Designing an antibody Fv against the KH-like domain of Der

The target is the KH-like domain of Der from Lactobacillus delbrueckii subsp. bulgaricus, a GTPase involved in ribosome assembly.

Target sequence: QRIQSSVLNDLLLEASRLVPAPMVKGKRLRVYYMTQVKTNPPTFVVFCNDPELMHFSYQRFLINQLRENFDFTGTPIKILPRKRK

Starting Fv: VH: QVQLVQSGAEVKKPGSSVKVSCKASGYIFIYYAIEWVRQAPGQGLEWMGIIDPELGKTDYNQRFKGRVTITADESTSTAYMELSSLRSEDTAVYYCARELKGRVNNFALWGQGTLVTVSS VL: DIVMTQTPLSLSVTPGQPASISCRSSQSPDEDYAHFGLHWYLQKPGQSPQLLIYEASNRASGVPDRFSGSGSGTDFTLKISRVEAEDVGVYYCMQSVNDQATFGQGTKLEIK

Computed backbone of the complex, before any changes:
């Protein structure tokens, strides 16, 4: 399954309202944009201010939101944080 | 039904290691992190660490750094906690716990506990 | 390290009366996140802990509405509007930030 980036970014906005990203090393993670780059396994690139700020708890939260909104049953989901230039 | 079932009680000598298992059933194992907590007799709860089987990531309480190893085997839906270089103060009930669906770090579901006794 | 301090450490309550337990963190590493990582547990005698309140104020499934949680920043409160015999046990707060969790020392609740 491939999900359009506009739908993913609506999800990302709603997810950030539920639980804001925590601070790591005195700085807050800012997530700008998400896009799906692969379908097998489903793989999502998340552009952010600093990939080192995306602790795996927050990645897990994002994966949980994806599974609640789309059917990825039985398939691992990959989150790849990347720095926006 | 959703449950976490832990391995049985163990008696160990100081200096040895113990490996406690936590078998998950009734849900998709990789969807949730598993956390480990211990409780010495008559004492409070002490967090030990966490594993996320989907992401392959772990994190540990610094008080245990170097002695605790948490692993997971997706094929058997089982998490493991191994504590090495045991001391008498490691005598405790060890619990595994899983978070609430769609939430993180809230320890919603707990195993039955595993008593580990370290005899001097 | 964050220290979670519970007060009181022991409560003796007449059935039907209210109870209040306070949980204070030694510092708030993230004011906007603090309550999202704050949870309350009850450990009844001889049992595993059970989740009562998650994210400071949300009752877990099956928890009676006489239990409520509130607070923010460094100060959090669990209230029981009318204590019942089944509420006996030890209550723990816990704060989780960036996959590090710290429990309070516990509050033992007994029936008079």
């Amino acid at each position: 399954q491939r999900i359009q980036s506009s739908v993913l970014n609506d999800l990302l906005l709603e997810a950030s309202r539920l639980v804001p990203a925590p601070m790591v090393k005195g700085k807050r993670l800012r997530v700008y944009y998400m896009t799906q780059v692969k379908t097998n396994p489903p793989t999502f690139v998340v552009f952010c201010n600093d990939p080192e700020l995306m602790h795996f708890s927050y990645q897990r939260f994002l994966i949980n939101q994806l599974r609640e909104n789309f059917d990825f049953t039985g398939t691992p989901i990959k989150i790849l944080p990347r720095k926006r230039k | 039904q959703v449950q976490l079932v832990q391995s049985g009680a163990e008696v160990k000598k100081p200096g040895s290691s113990v490996k406690v298992s936590c078998k998950a059933s009734g849900y998709i194992f990789i969807y949730y992190a598993i956390e480990w907590v211990r409780q010495a007799p008559g004492q409070g709860l002490e967090w030990m660490g966490i594993i996320d089987p989907e992401l392959g990531k772990t994190d540990y309480n610094q008080r245990f750094k170097g002695r605790v190893t948490i692993t997971a085997d997706e094929s058997t839906s089982t998490a493991y906690m191994e504590l090495s270089s045991l001391r008498s103060e490691d005598t405790a009930v060890y619990y595994c716990a899983r978070e609430l669906k769609g939430r993180v770090n809230n320890f919603a579901l707990w195993g039955q506990g595993t008593l580990v006794t370290v005899s001097s | 390290d964050i220290v979670m301090t519970q007060t009181p450490l022991s409560l003796s309550v007449t059935p039907g009366q209210p109870a209040s337990i306070s949980c204070r963190s030694s510092q708030s590493p993230d004011e906007d996140y603090a309550h999202f990582g704050l949870h309350w547990y009850l450990q009844k005698p001889g049992q595993s802990p059970q989740l009562l309140i998650y994210e400071a104020s949300n009752r877990a499934s099956g928890v009676p509405d006489r239990f409520s949680g509130s607070g923010s920043g460094t100060d959090f409160t669990l209230k029981i509007s009318r204590v019942e015999a089944e509420d006996v046990g030890v209550y723990y707060c816990m704060q989780s930030v960036n996959d590090q969790a710290t429990f309070g020392q516990g509050t033992k609740l007994e029936i008079k």

The site centres on a helix bearing F56, S57, R60, I63 and R67, flanked by loop residues including V19, P22, M23, H55 and P76. Target residues have no prefix, while binder residues take H: or L: for the heavy or light chain, each numbered sequentially. All structures and binding outcomes here are computed, with no laboratory measurement. Each design makes swaps in the baseline, the best design so far.

Design 1 makes H:R103Y in CDR-H3, where the arginine only grazes V19 and N64. No effect on affinity is expected, and the baseline stays. The tyrosine rests against L18, V19 and F61 and hydrogen-bonds to Q65, but H:E99 loses its salt bridge to R60, perhaps cancelling any benefit.

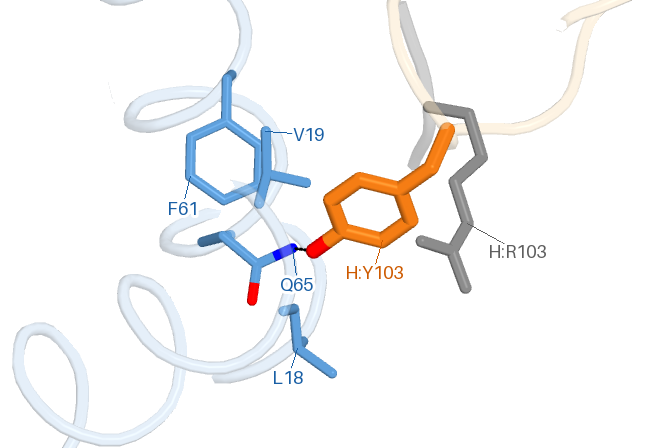
H:R103Y with L18, V19, F61 and Q65, showing the old side chain in gray, the new in orange and target residues in blue. Only one of the repeated predictions is pictured each time, with dashes for its possible hydrogen bonds; the text goes by what most predictions agree on, which may be fewer bonds.

Design 2 combines H:E99P, L:E31K and L:A34L. Of the old residues, only H:E99 holds the target, through R60. The predicted binding call is a slight gain, and all three swaps enter the baseline. None makes a lasting contact, though H:E54 now leans on R60 and L:Y33 on P20. The benefit may be indirect, through loop shape.

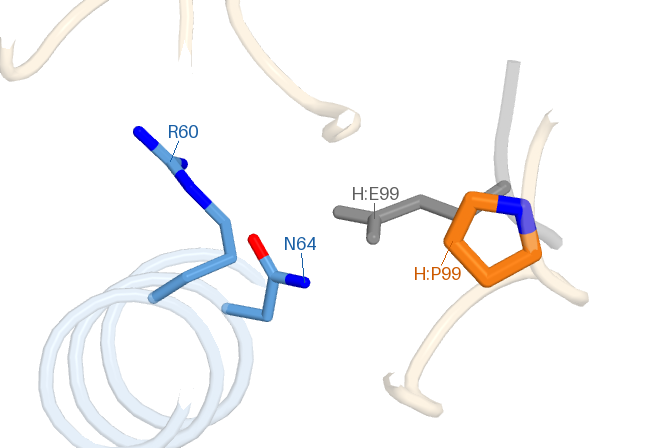
H:E99P with R60 and N64.

Design 3 makes H:D52S, H:L55I and H:T58F in CDR-H2. The aspartate touches F56 and forms a salt bridge with R60, while the other two skim the helix. The set is likely a large setback and is dropped. No reliable pose emerges. Losing the charge opposite R60 is a plausible cause, though the swaps cannot be separated.

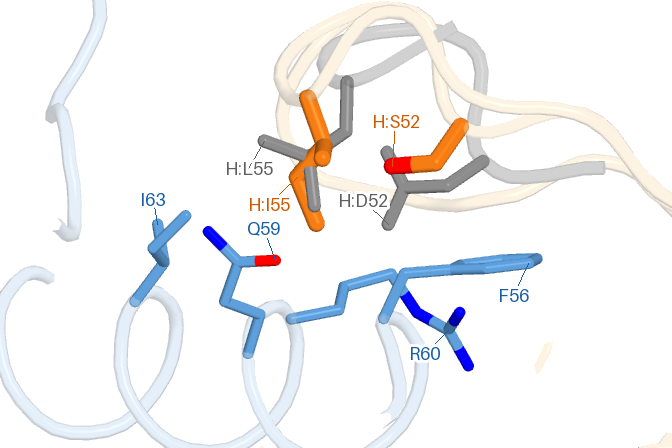
H:L55I and H:D52S with F56, Q59, R60 and I63.

Design 4 makes H:D52A alone, removing that same partner of R60. Predicted affinity declines from the baseline, which stands. The pose is again uncertain, but this single swap suggests that the carboxylate matters.

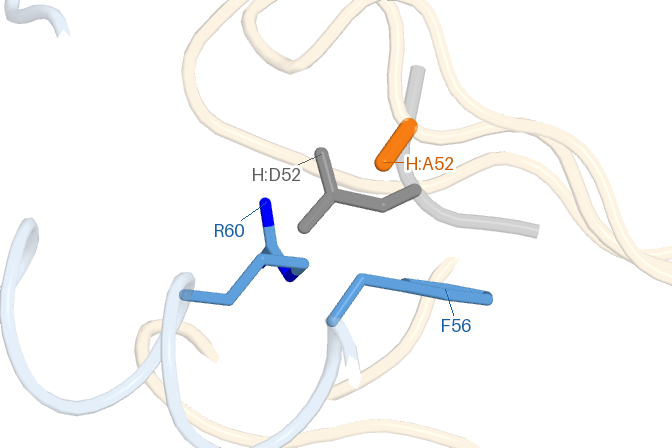
H:D52A with F56 and R60.

Design 5 makes L:H35F in CDR-L1, where the histidine has no consistent contact. The swap is predicted to render the binder more potent, and it is kept. The phenylalanine lies against V19, and the pose shifts, bringing H:I30 onto P76 and giving H:Y31 hydrogen bonds to R60 and G74. A nonpolar ring probably suits the loop around V19, although the repositioning may matter as much.

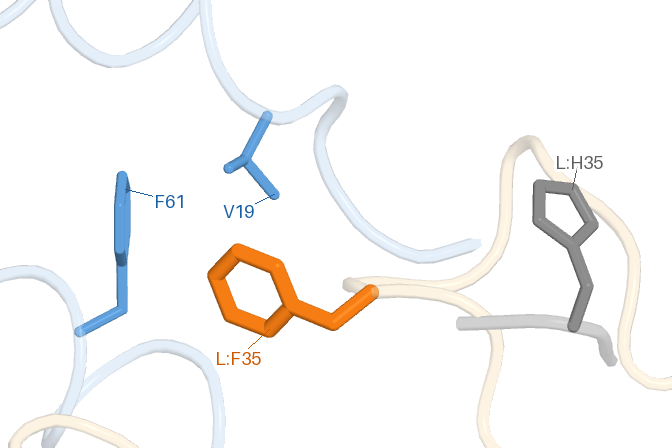
L:H35F with V19 and F61, the old binder overlaid on the new pose.

Design 6 makes L:D32N, at a residue that brushes P20, A21, P22 and R28. No effect on affinity is expected, so the baseline stays. The asparagine is similarly peripheral, which may explain why the charge counts for little.

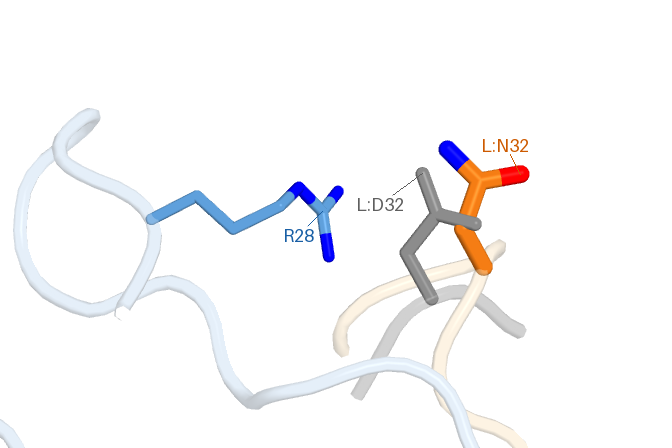
L:D32N with R28.

Design 7 combines H:K101E, L:D32N and L:D99N. The lysine touches N64, L:D32 is marginal, and L:D99 in CDR-L3 engages H55, F56 and S57. The computed binding call is no change, and nothing is kept. L:N99 hydrogen-bonds to H55 and S57, L:N32 meets P22, and H:E101 hardly reaches N64. An amide seems able to replace the acid at L:99 in this combination.

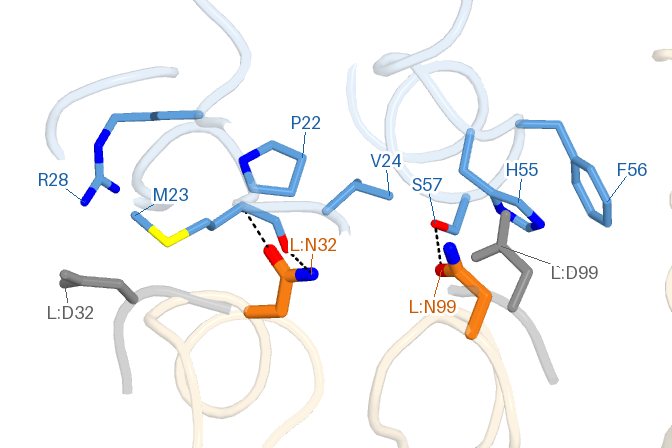
L:D99N and L:D32N with P22, R28, H55, F56 and S57.

Design 8 pairs H:I50W with L:Y33N, whose old residues rest on F56 and P22 respectively. The pair is likely a setback and is discarded. The tryptophan still meets F56, and L:N33 makes a backbone hydrogen bond with M23, but the pose moves and H:K57 and H:D59 lose F56. Either crowding by the larger side chain or loss of the tyrosine ring could be responsible.

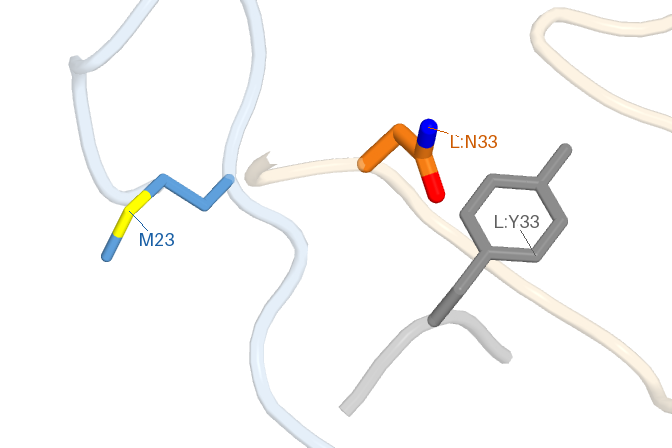
L:Y33N with M23, the old binder overlaid on the new pose.

Design 9 makes H:D52E, L:L34F and L:N98S. In the baseline, H:D52 pairs with R60, L:L34 now touches V19, S57 and Y58, and L:N98 touches V24 and H55. Predicted affinity falls far below the baseline, which stands. In a shifted pose the glutamate retains the salt bridge, while both light-chain positions largely disengage. Keeping that charge pair is apparently not enough.

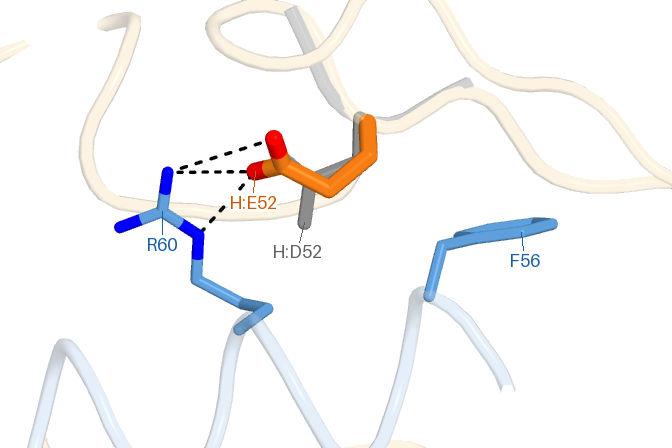
H:D52E with F56 and R60, the old binder overlaid on the new pose.

Design 10 makes H:K57Y and H:T58I. The lysine lies against F56, which the threonine only grazes. The swaps are predicted to strengthen binding, and both join the baseline. H:Y57 contacts F56, H:I58 has no stable partner, and nearby H:L55 gains R60. An aromatic ring plausibly covers F56 better than a flexible lysine does.

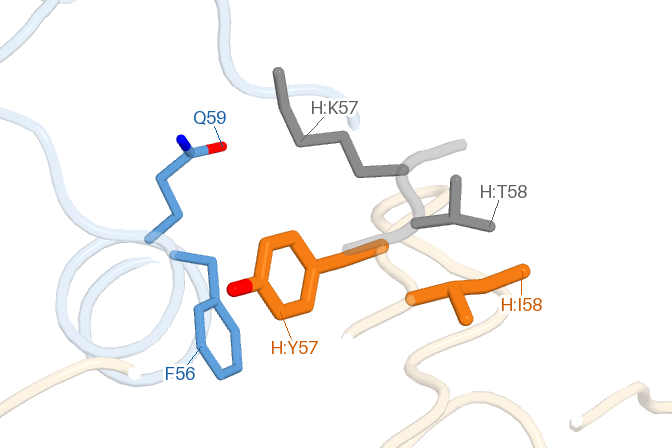
H:K57Y and H:T58I with F56 and Q59.

Design 11 repeats H:R103Y, with the arginine now skimming V19, R60 and F61. The expected effect on affinity is detrimental, and the swap is dropped. This time the tyrosine only brushes R60, and L:D30 loses M23 and R28. The altered baseline seems no longer to offer the ring the seat it has in design 1.

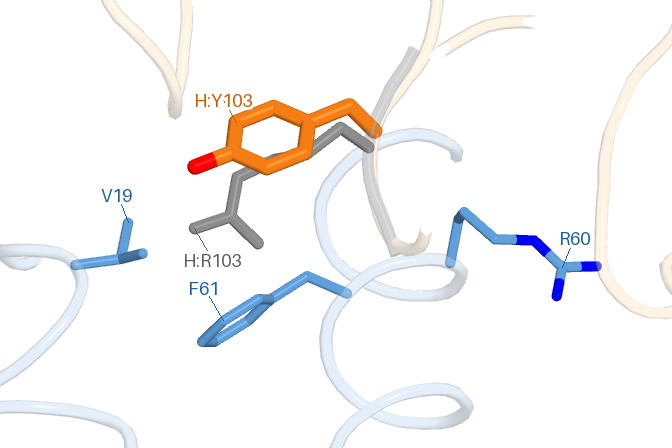
H:R103Y with V19, R60 and F61.

Design 12 combines H:P53T, H:Y57K and L:D99N. The proline has no regular contact, the tyrosine covers F56, and the aspartate hydrogen-bonds to H55. The predicted binding call is a large loss, so the baseline stays. H:K57 still touches F56 and L:N99 bonds to H55 and S57, but H:I50 loses F56. Removing both the proline and the aromatic ring may loosen CDR-H2.

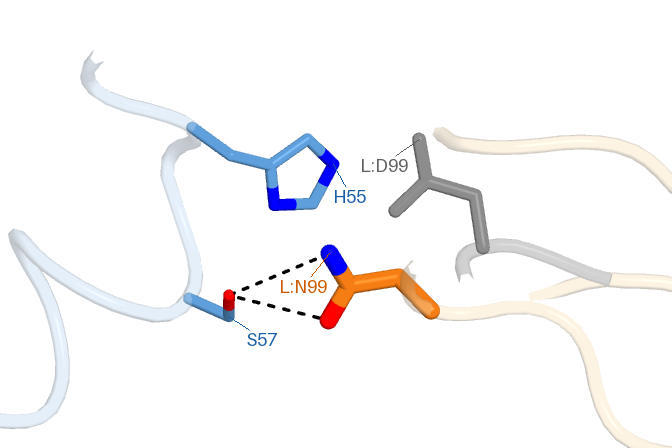
L:D99N with H55 and S57, the old binder overlaid on the new pose.

Design 13 makes H:L55S, H:K101H and L:D99Q. The leucine spans F56, Q59, R60 and I63, the lysine touches N64 and pairs with E68, and the aspartate holds H55. This is likely a major setback, and nothing is kept. The serine scarcely reaches F56, the histidine retains N64 without the salt bridge, and the glutamine moves to S57. Lost nonpolar cover and lost charge pairing may both contribute.

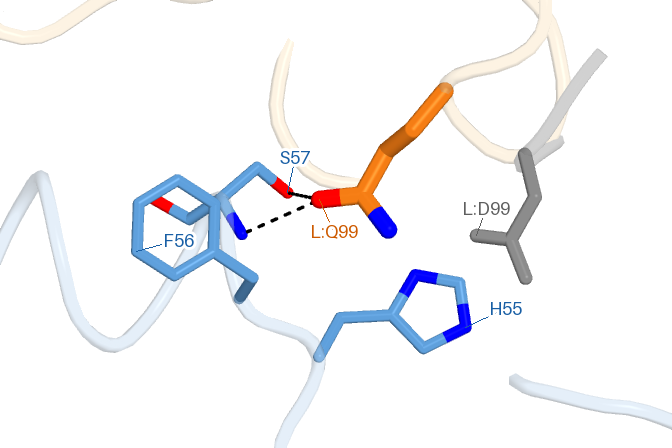
L:D99Q with H55, F56 and S57.

Design 14 makes H:E54L, H:V104L and L:D30Q. The glutamate forms salt bridges with R60 and R67, the valine sits on F56 and S57, and the aspartate pairs with R28. Computed affinity drops steeply from the baseline, which stands. There is no trustworthy pose to inspect, but removing acids that serve three arginines is a reasonable suspect.

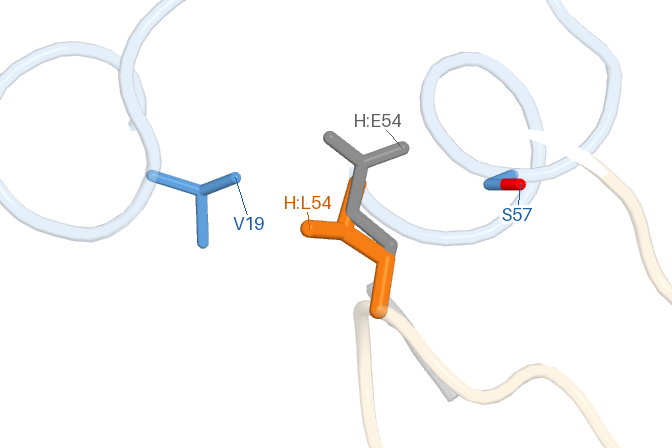
H:E54L with V19 and S57, the old binder overlaid on the new pose.

Design 15 makes H:Y57L, replacing the ring against F56. The swap is predicted to render the binder less potent and is dropped. Leucine also touches F56, but H:L55 loses R60 and L:D30 loses M23 and R28. Nonpolar character alone appears not to replace tyrosine.

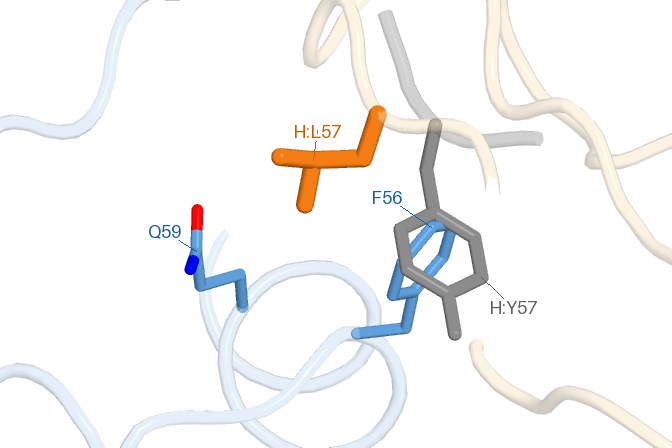
H:Y57L with F56 and Q59.

Design 16 pairs H:D52A with L:F35R. The aspartate bridges to R60, while the phenylalanine has no persistent contact in this baseline. The expected effect on affinity is strongly detrimental, and neither swap is kept. No dependable pose results. This agrees with design 4, and an added positive charge may further disfavor an arginine-rich site.

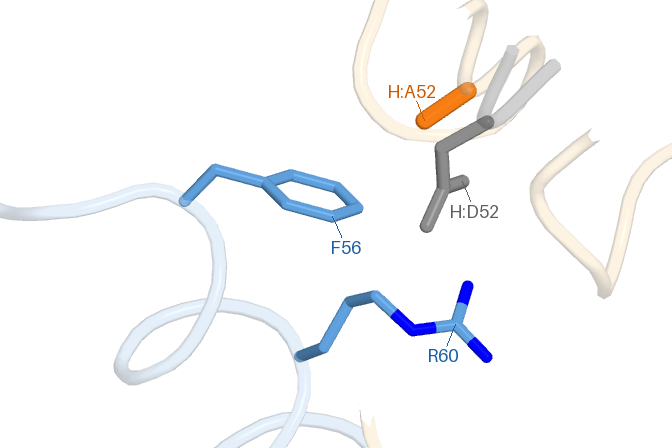
H:D52A with F56 and R60.

Design 17 makes H:Y31S and H:L55Y. The CDR-H1 tyrosine lies against R67 and G74, and the leucine covers the helix from F56 to I63. The modelled binding call is a large loss, leaving the baseline unchanged. The pose is too uncertain to read. Serine may be too small for one position, or tyrosine too bulky for the other.

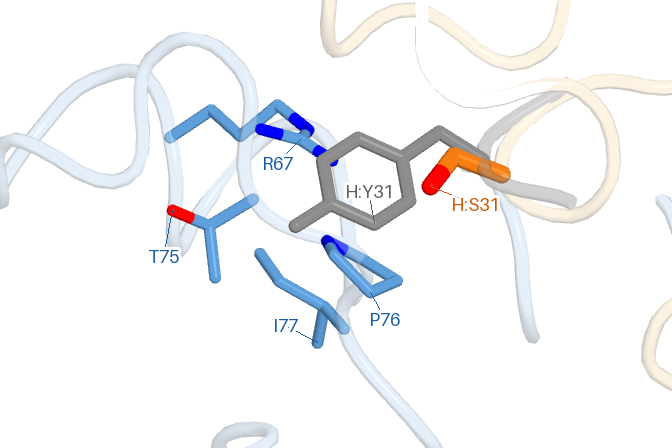
H:Y31S with R67, T75, P76 and I77, the old binder overlaid on the new pose.

Design 18 makes H:Y57K alone, removing the ring beside F56 while retaining H:I58. It is likely a setback and is discarded. The lysine still reaches F56, but CDR-L1 loses contacts at L:D30 and L:Y33. Together with design 15, this suggests that the tyrosine itself contributes to the gain in design 10.

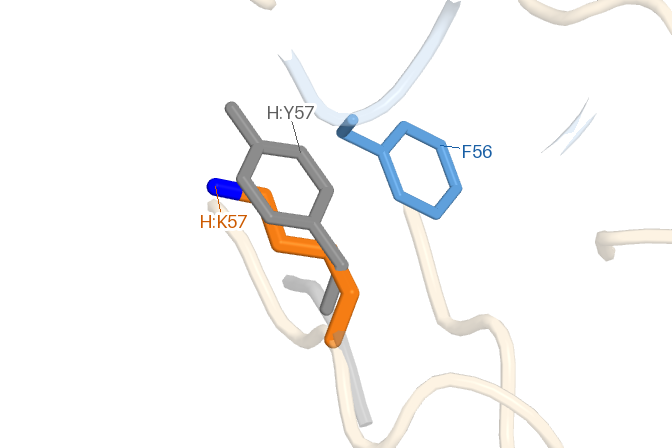
H:Y57K with F56.

The best overall is design 10, carrying H:K57Y, H:T58I, H:E99P, L:E31K, L:A34L and L:H35F. It is predicted to bind far better than the start, with moderate confidence in its interface.

Final Fv: VH: QVQLVQSGAEVKKPGSSVKVSCKASGYIFIYYAIEWVRQAPGQGLEWMGIIDPELGYIDYNQRFKGRVTITADESTSTAYMELSSLRSEDTAVYYCARPLKGRVNNFALWGQGTLVTVSS VL: DIVMTQTPLSLSVTPGQPASISCRSSQSPDKDYLFFGLHWYLQKPGQSPQLLIYEASNRASGVPDRFSGSGSGTDFTLKISRVEAEDVGVYYCMQSVNDQATFGQGTKLEIK

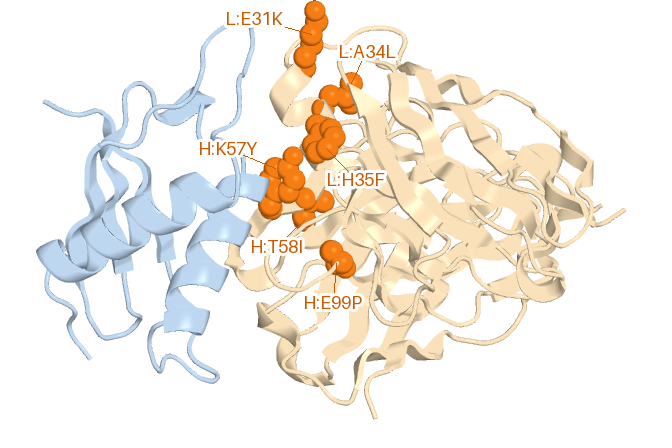
The final complex, with the target in pale blue, the binder in pale orange and side chains that differ from the start as orange spheres.

The predictions favor a binder whose CDR-H2 meets the helix with both acids and nonpolar side chains. H:D52 faces R60, H:E54 faces R60 and R67, and H:I50, H:L55 and H:Y57 gather around F56. Single swaps support aspartate over alanine at H:52, tyrosine over lysine or leucine at H:57, and phenylalanine over histidine at L:35, although the final contacts do not explain that last preference.

Around this core, the modelled interface uses aromatic rings at H:Y31, L:Y33 and L:F36, charge pairs from L:D30 to R28 and H:K101 to E68, and a hydrogen bond from L:D99 to H55. These roles are less certain, resting on contacts or combined swaps. The predictions argue against stripping the acids that pair with arginines, greatly resizing H:I50 or H:L55, or adding tyrosine at H:103.